# Mutating a minibinder against HxcR

The starting design is an 88-residue minibinder that lies across HxcR, a putative bacterial type II secretion system protein, of which the sequence here may be a single domain.

Target: MLATLHTNDAVSAVNRLIDMGVEPFLLASSMLGVLAQRLVRRLCNQCKEEDPTAPGTWRPVGCPACNQTGYSGRTGIHELFCIDDDIRTLIHQGAGEQALRASAAKAGMFSLREDGERWIRSGATAPEEILRVTRDA

Starting binder: RSIEEILEEILDSFEGDDYYEPLIEILREIKEGFVPAVVLDDEEDEEEIERIIKELLKKRGKPVVIVEKLDDDDDDASLILIILRRRR

This is the structural model for those sequences.
Amino acid sequence: MLATLHTNDAVSAVNRLIDMGVEPFLLASSMLGVLAQRLVRRLCNQCKEEDPTAPGTWRPVGCPACNQTGYSGRTGIHELFCIDDDIRTLIHQGAGEQALRASAAKAGMFSLREDGERWIRSGATAPEEILRVTRDA
Amino acid sequence: RSIEEILEEILDSFEGDDYYEPLIEILREIKEGFVPAVVLDDEEDEEEIERIIKELLKKRGKPVVIVEKLDDDDDDASLILIILRRRR
Repeated sequence: MLATLHTNDAVSAVNRLIDMGVEPFLLASSMLGVLAQRLVRRLCNQCKEEDPTAPGTWRPVGCPACNQTGYSGRTGIHELFCIDDDIRTLIHQGAGEQALRASAAKAGMFSLREDGERWIRSGATAPEEILRVTRDA
Repeated sequence: RSIEEILEEILDSFEGDDYYEPLIEILREIKEGFVPAVVLDDEEDEEEIERIIKELLKKRGKPVVIVEKLDDDDDDASLILIILRRRR
């Protein structure tokens, strides 16, 4: 069996637990936060190139050091969902995932994709890697 | 990658940000091993997972963390970590 919670990000875990039978009242009173991690490939430092069509980003090329893949190693992108009083109220009211995410975003949470943008700007990974793991939600 | 390494990266990234501040000390305690962890087994079904979570939520004590690591093909690893405050 693969994933029991079957969620790709931190916000989704709340409604997944409710779907499994955990009462919303219990979650709202007890949950402090949820962390989700996805792995993305790191660009090969020997051959990566700045993308002329998207300044400030980098693209894979391929060389003997990376076995022609353009990538070497992996890094994590993260979403840390803090359960504040507004979120507790929404959970108690049975709010859907969209409402939870909107409230968290307004409060200052970085989504997985937003966290991944730091790695894109630093040249640690390519935009296609962030899209690959954040599109499948 | 270990949970300790993941938490170190989270602390480096988010410490000092007002949104994350309520969780920073708890995350540090998890990293140091002071927060009890329950690791979900891939072999357990939904009813057993539900029961484990409900029992943890009813117990009194310090925060506890539930960890689920996806068992996948070699390239699709992901992690969910749930931080629960138990009743006083």

The binder's second strand pairs with the target's backbone between L32 and Q37. Its first two helices cover a largely hydrophobic surface that includes target L35, L80, C82 and F110, while its third helix rests against target R16, M20 and L26. All structures and effects on binding described here are computed predictions, not measurements.

Each design mutates the parent sequence, meaning the best one so far, and is compared with it.

## 1. L7I/Y20M

The modelled interface deteriorates sharply with L7I/Y20M. In helix 2, binder Y20 lies against target L80 and F110 and hydrogen-bonds to the F110 backbone. Methionine reaches L80 and C82 but loses F110 entirely. Binder L7 only grazes the target, so position 20 is the likelier cause, though the pair does not separate them.

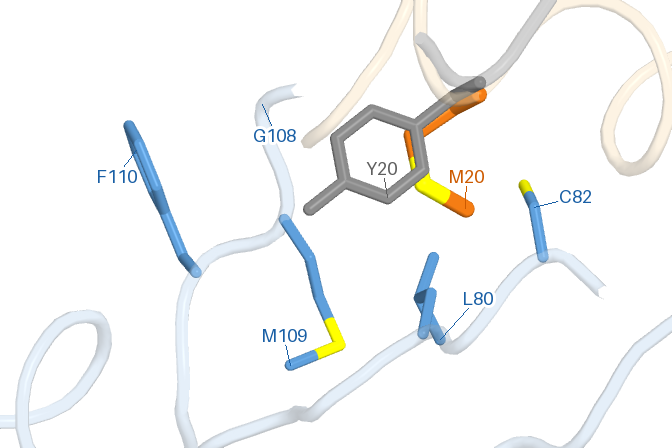
Y20M near target L80, C82 and F110, with the old side chain gray, the new one orange and target residues blue. Only one of the repeated predictions is pictured each time, with dashes for its possible hydrogen bonds; the discussion ignores those that don't recur across predictions.

## 2. Y20F

Y20F is predicted to be deleterious. Phenylalanine keeps the ring against target L80 and F110, but has no hydroxyl to offer the F110 backbone. That hydrogen bond appears to be worth having in this parent sequence.

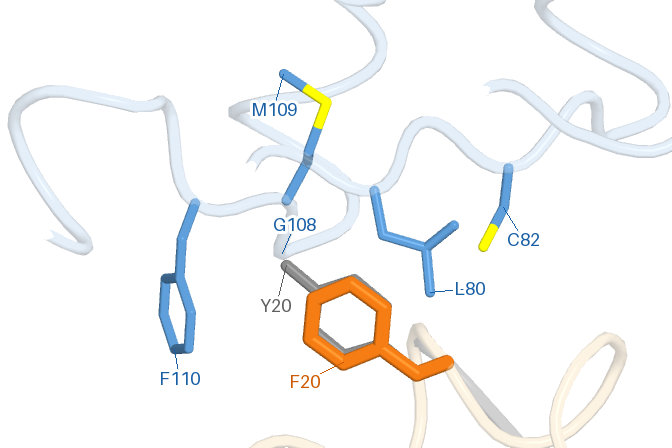
Y20F beside target L80 and F110.

## 3. Y19L/R85Y

With Y19L/R85Y, the modelled interface deteriorates badly. Binder Y19 touches target C82 and A107 to M109 and hydrogen-bonds to the C82 backbone; the shorter leucine retains only G108 and M109. Binder Y85 keeps the arginine's backbone pairing with target S30 but loses its hydrogen bond to S29. Either change could contribute.

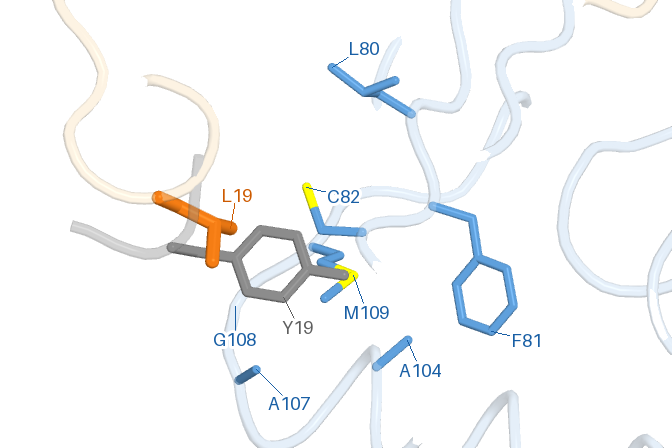
Y19L among target C82, A107, G108 and M109.

## 4. Y19R

Y19R alone is predicted to be strongly deleterious. The arginine leaves the tyrosine's site for target F110 and a salt bridge with D115, which also brings it near the like charge of R118. The new ion pair seems a poor substitute for a fitted aromatic ring and its hydrogen bond.

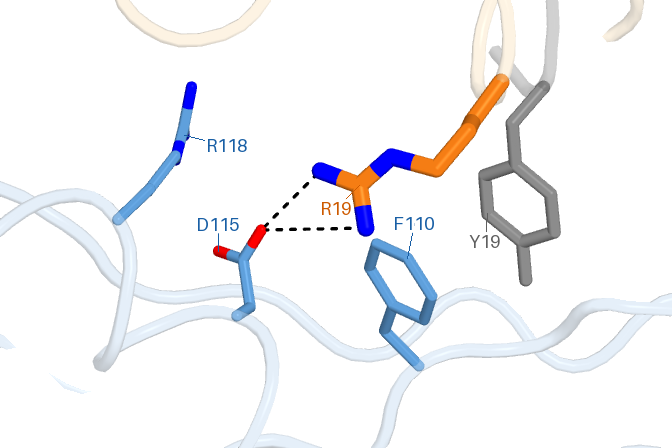
Y19R near target F110, D115 and R118, with the old binder overlaid on the new pose.

## 5. R85Q

R85Q is predicted to be neutral. Glutamine, just past the binder's second strand, keeps the backbone bond to target S30 and the contact with L32. It loses the hydrogen bond to S29 but also removes a positive charge near target R88, and these effects may cancel.

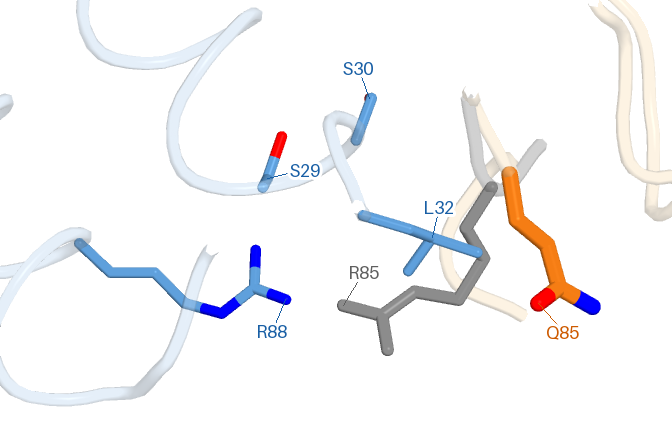
R85Q with target S29, S30, L32 and R88.

## 6. Y20L

Y20L makes the modelled interface deteriorate markedly. Leucine touches only target L80, giving up both the F110 contact and the hydrogen bond. Binder F14 also slips off F110. Hydrophobicity alone seems insufficient here, and the milder cost of phenylalanine suggests that the ring matters.

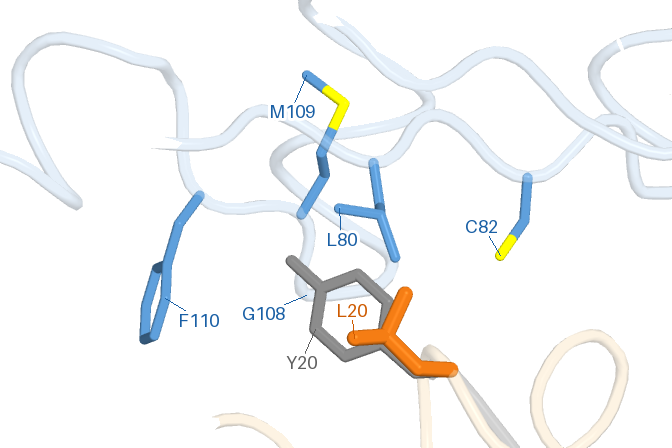
Y20L near target L80 and F110.

## 7. E46D

E46D is predicted to be beneficial, and this design becomes the parent sequence. In helix 3, aspartate keeps glutamate's salt bridge with target R16 and its contact with M20. Elsewhere, binder I53 gains target V22 and binder E68 hydrogen-bonds to target T4, while other contacts lapse. A shorter acid may seat the helix better, but the contacts give no clear explanation.

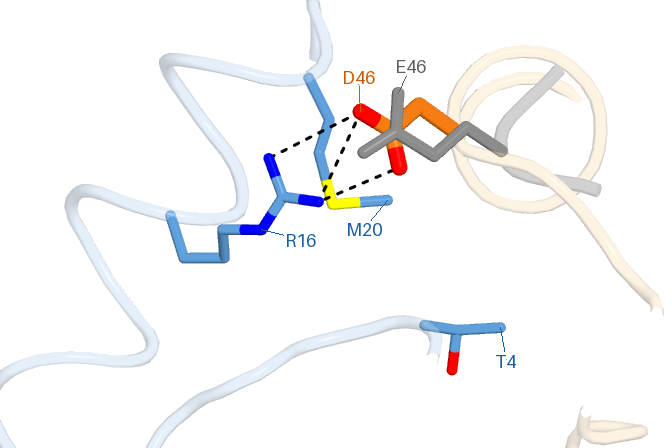
E46D beside target R16 and M20.

## 8. S78E

The modelled interface is essentially unchanged by S78E. The binder's loop serine hardly reaches the target, whereas glutamate forms a salt bridge with target R38. Exposed ion pairs often gain little over interactions with water, which may be the case here. The mutation is not kept.

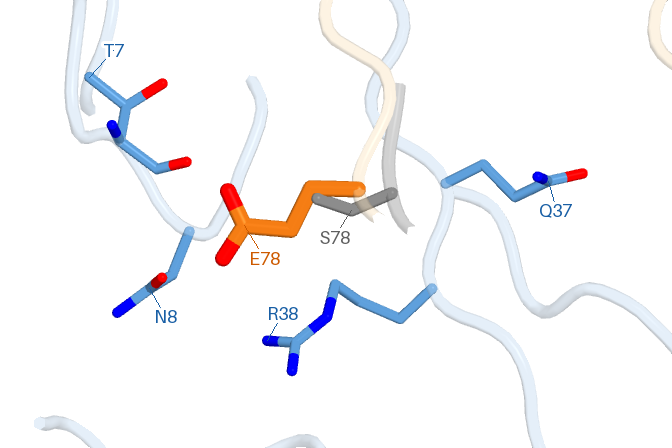
S78E near target Q37 and R38.

## 9. E50G/E68F

The modelled interface improves with E50G/E68F. In the binder's first strand, phenylalanine trades glutamate's hydrogen bonds with target T4 and L5 for nonpolar contact with A3 and L5. Glycine at 50 largely lets go of target G21 and V22.

Binder L40 and D42 now pair with the backbone of target A3 and M1, and binder V39 meets target L2. This closer engagement of the target's N-terminal segment plausibly explains the gain, though neither mutation can be credited alone. Both join E46D in the parent sequence.

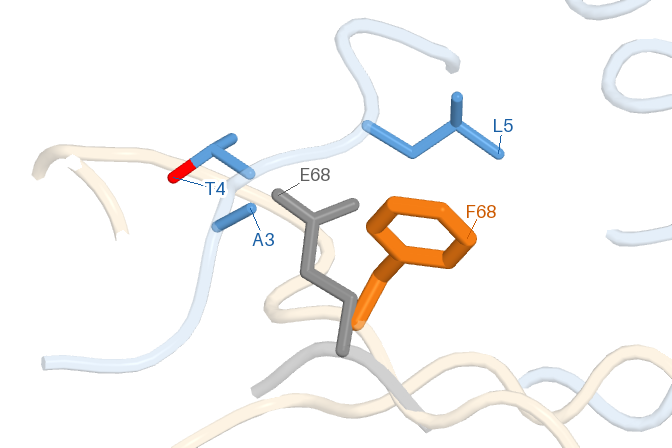
E68F against target A3, T4 and L5.

## 10. Y19L/I83H

Y19L/I83H is predicted to be highly deleterious. Histidine preserves the isoleucine's backbone bonds and contacts with target L32 and G33. Leucine at 19, however, makes no lasting contact, and binder I6 and I10 lose their target partners. The missing tyrosine is the more evident problem, although histidine may add to it.

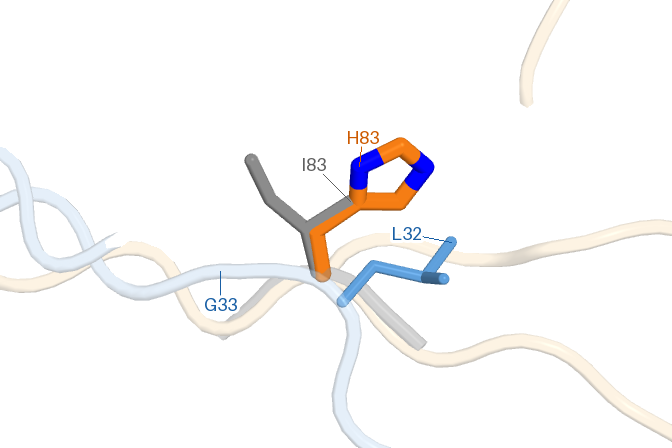
I83H alongside target L32 and G33.

## 11. Y19R/I83L

Under Y19R/I83L, the modelled interface deteriorates steeply. The arginine only brushes the tyrosine's old site, and neighbouring binder Y20 no longer rests against target F110. Leucine at 83 keeps the strand pairing but loses side-chain contact with target L32. The result resembles that of Y19R alone.

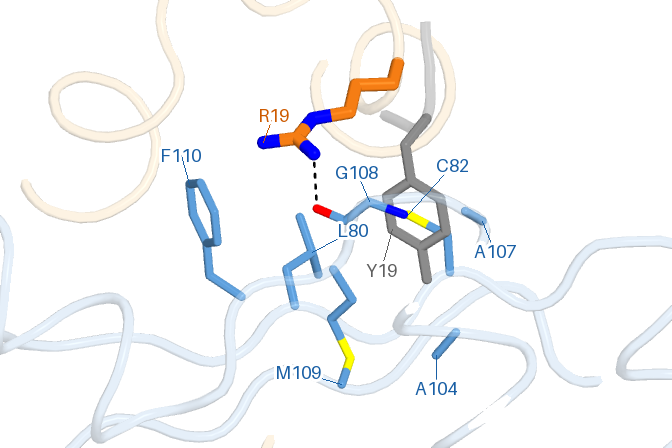
Y19R near target C82, G108 and F110.

## 12. L23A

A strongly deleterious effect is predicted for L23A. Binder L23, a helical turn beyond Y19 and Y20, fills the space between target L32, L80 and C82. Alanine reaches only L80, and binder Y19 moves from C82 to F110. The leucine probably both buries hydrophobic surface and holds helix 2 in register.

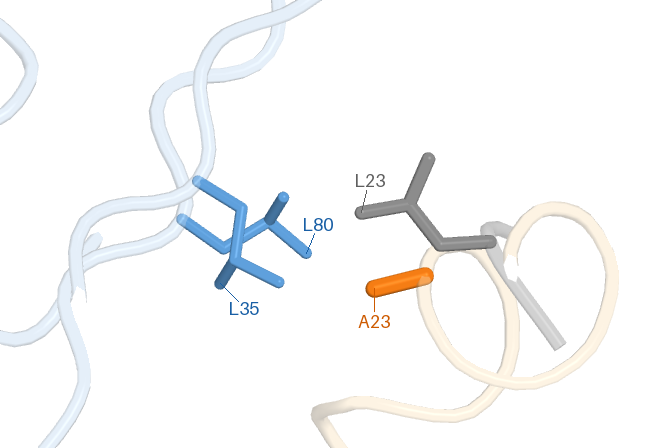
L23A near target L35 and L80, with the old binder overlaid on the new pose.

## 13. Y19R

On the current parent sequence, Y19R is again predicted to be severely deleterious. This time arginine hydrogen-bonds to the backbone of target G108, but the tyrosine's broad contact is gone and binder Y20 loses F110. Arginine settles differently from one design to the next, suggesting that it has no good fit here.

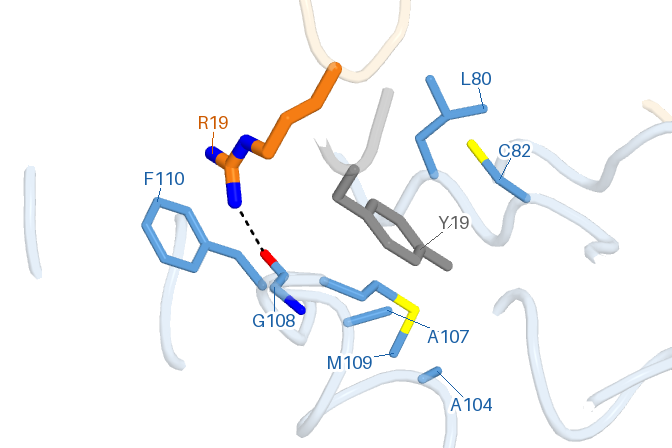
Y19R with target C82, G108 and F110.

## 14. Y20F

Y20F now leaves the modelled interface about the same, and is not kept. The ring still meets target L80 and F110, while the hydrogen bond and a contact with C82 disappear. The contacts do not explain why this costs less than in design 2, but the hydroxyl's value seems to depend on the surrounding sequence.

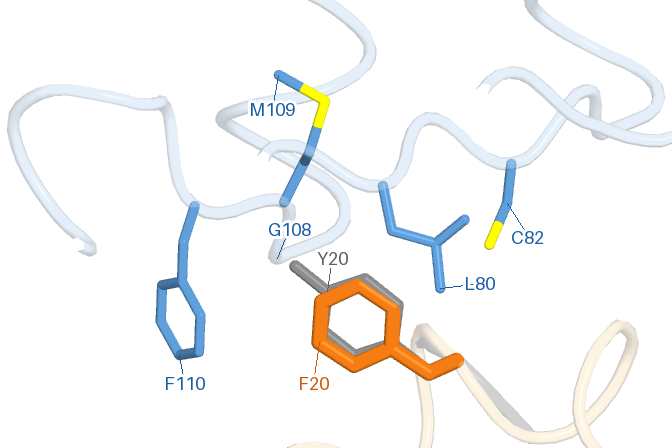
Y20F among target L80, C82 and F110.

## 15. Y19R/Y20F

Combining Y19R/Y20F is predicted to be very deleterious. Binder R19 only skims target G108 and F110, and binder F20 touches L80 and C82 but not F110. Both tyrosine hydrogen bonds are lost. Since Y20F alone is tolerated in this parent sequence and Y19R is not, the arginine probably does most of the damage.

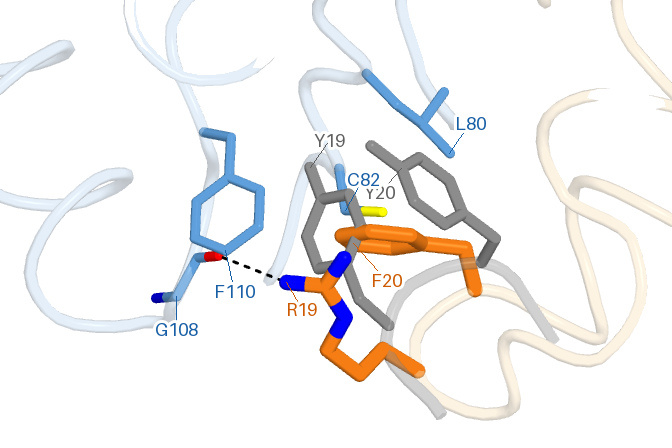
Y19R/Y20F near target L80, C82, G108 and F110, with the old binder overlaid on the new pose.

## 16. P22L/L79Y

The modelled interface deteriorates substantially with P22L/L79Y. Binder Y79 keeps the backbone pairing with target Q37, and leucine at 22 reaches target L80 where proline had no stable contact. Yet the pose shifts: binder Y19 loses its bond to C82, and binder D17 approaches the like charge of target D115. Either mutation might drive the movement.

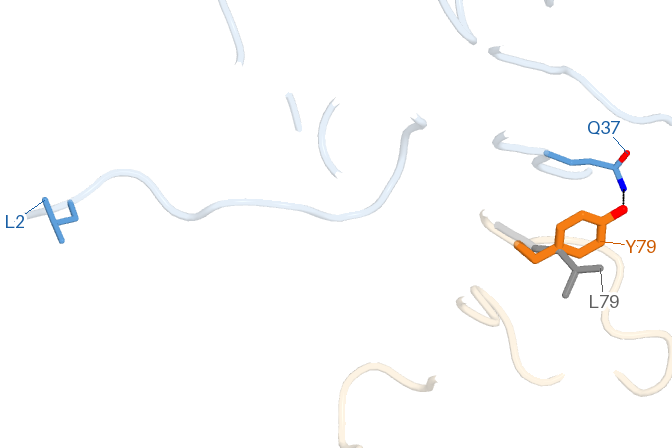
L79Y near target L2 and Q37.

## 17. L23E/D41E

L23E/D41E is predicted to be heavily deleterious. Binder E23 still touches target L80 and C82 but loses L32, and puts a charge in a nonpolar site. As with L23A, binder Y19 leaves C82. Glutamate at loop position 41 merely makes firmer contact with target M1, so position 23 is the likelier source.

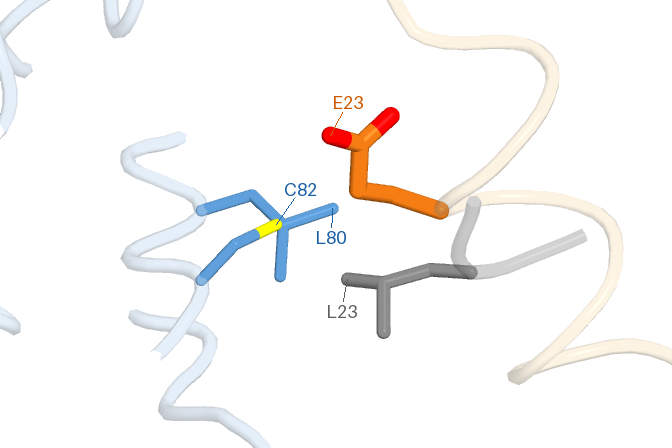
L23E beside target L80 and C82, with the old binder overlaid on the new pose.

## 18. K69E/L84Q

With K69E/L84Q, the modelled interface deteriorates. Binder E69 retains the lysine's contact with target L2 and its backbone bonds to A3 and L5. Glutamine at 84 gives up the leucine's hydrophobic contact with target M31. That loss is the more visible explanation, though the charge reversal may also count.

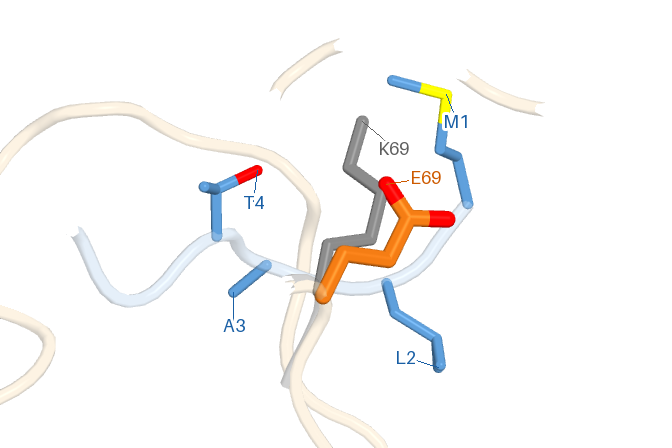
K69E along target M1 to T4.

## What the predictions favor

The best design overall is design 9, which carries E46D/E50G/E68F and has a confidently predicted interface.

Final binder: RSIEEILEEILDSFEGDDYYEPLIEILREIKEGFVPAVVLDDEEDDEEIGRIIKELLKKRGKPVVIVFKLDDDDDDASLILIILRRRR

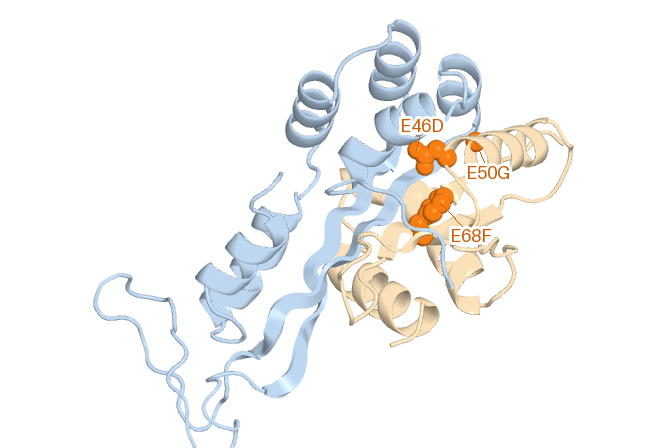
The whole final complex, with the target pale blue, the binder pale orange and side chains that differ from the start as orange spheres.

The predictions favor a well-filled hydrophobic patch around target L32, L80, C82 and F110, served by the binder's second helix. Position 19 prefers tyrosine, whose ring covers the site while its hydroxyl reaches the C82 backbone. Position 20 needs an aromatic ring, with tyrosine the safer choice, and position 23 prefers the nonpolar bulk of leucine.

Backbone pairing runs alongside this patch, through binder L79, L81 and I83, and hydrophobic L84 seems worth keeping against target M31. A short acid at binder 46 suits target R16. Phenylalanine at 68, tested only together with glycine at 50, accompanies added pairing with the target's N-terminus. Positions 78 and 85 tolerate the polar replacements tried there alone, without predicted gain.

The changes to avoid are arginine or leucine at 19, aliphatic side chains at 20, a small or charged residue at 23, and the pose-shifting pair P22L/L79Y. In these models, a new salt bridge does not make up for losing the close fit of helix 2.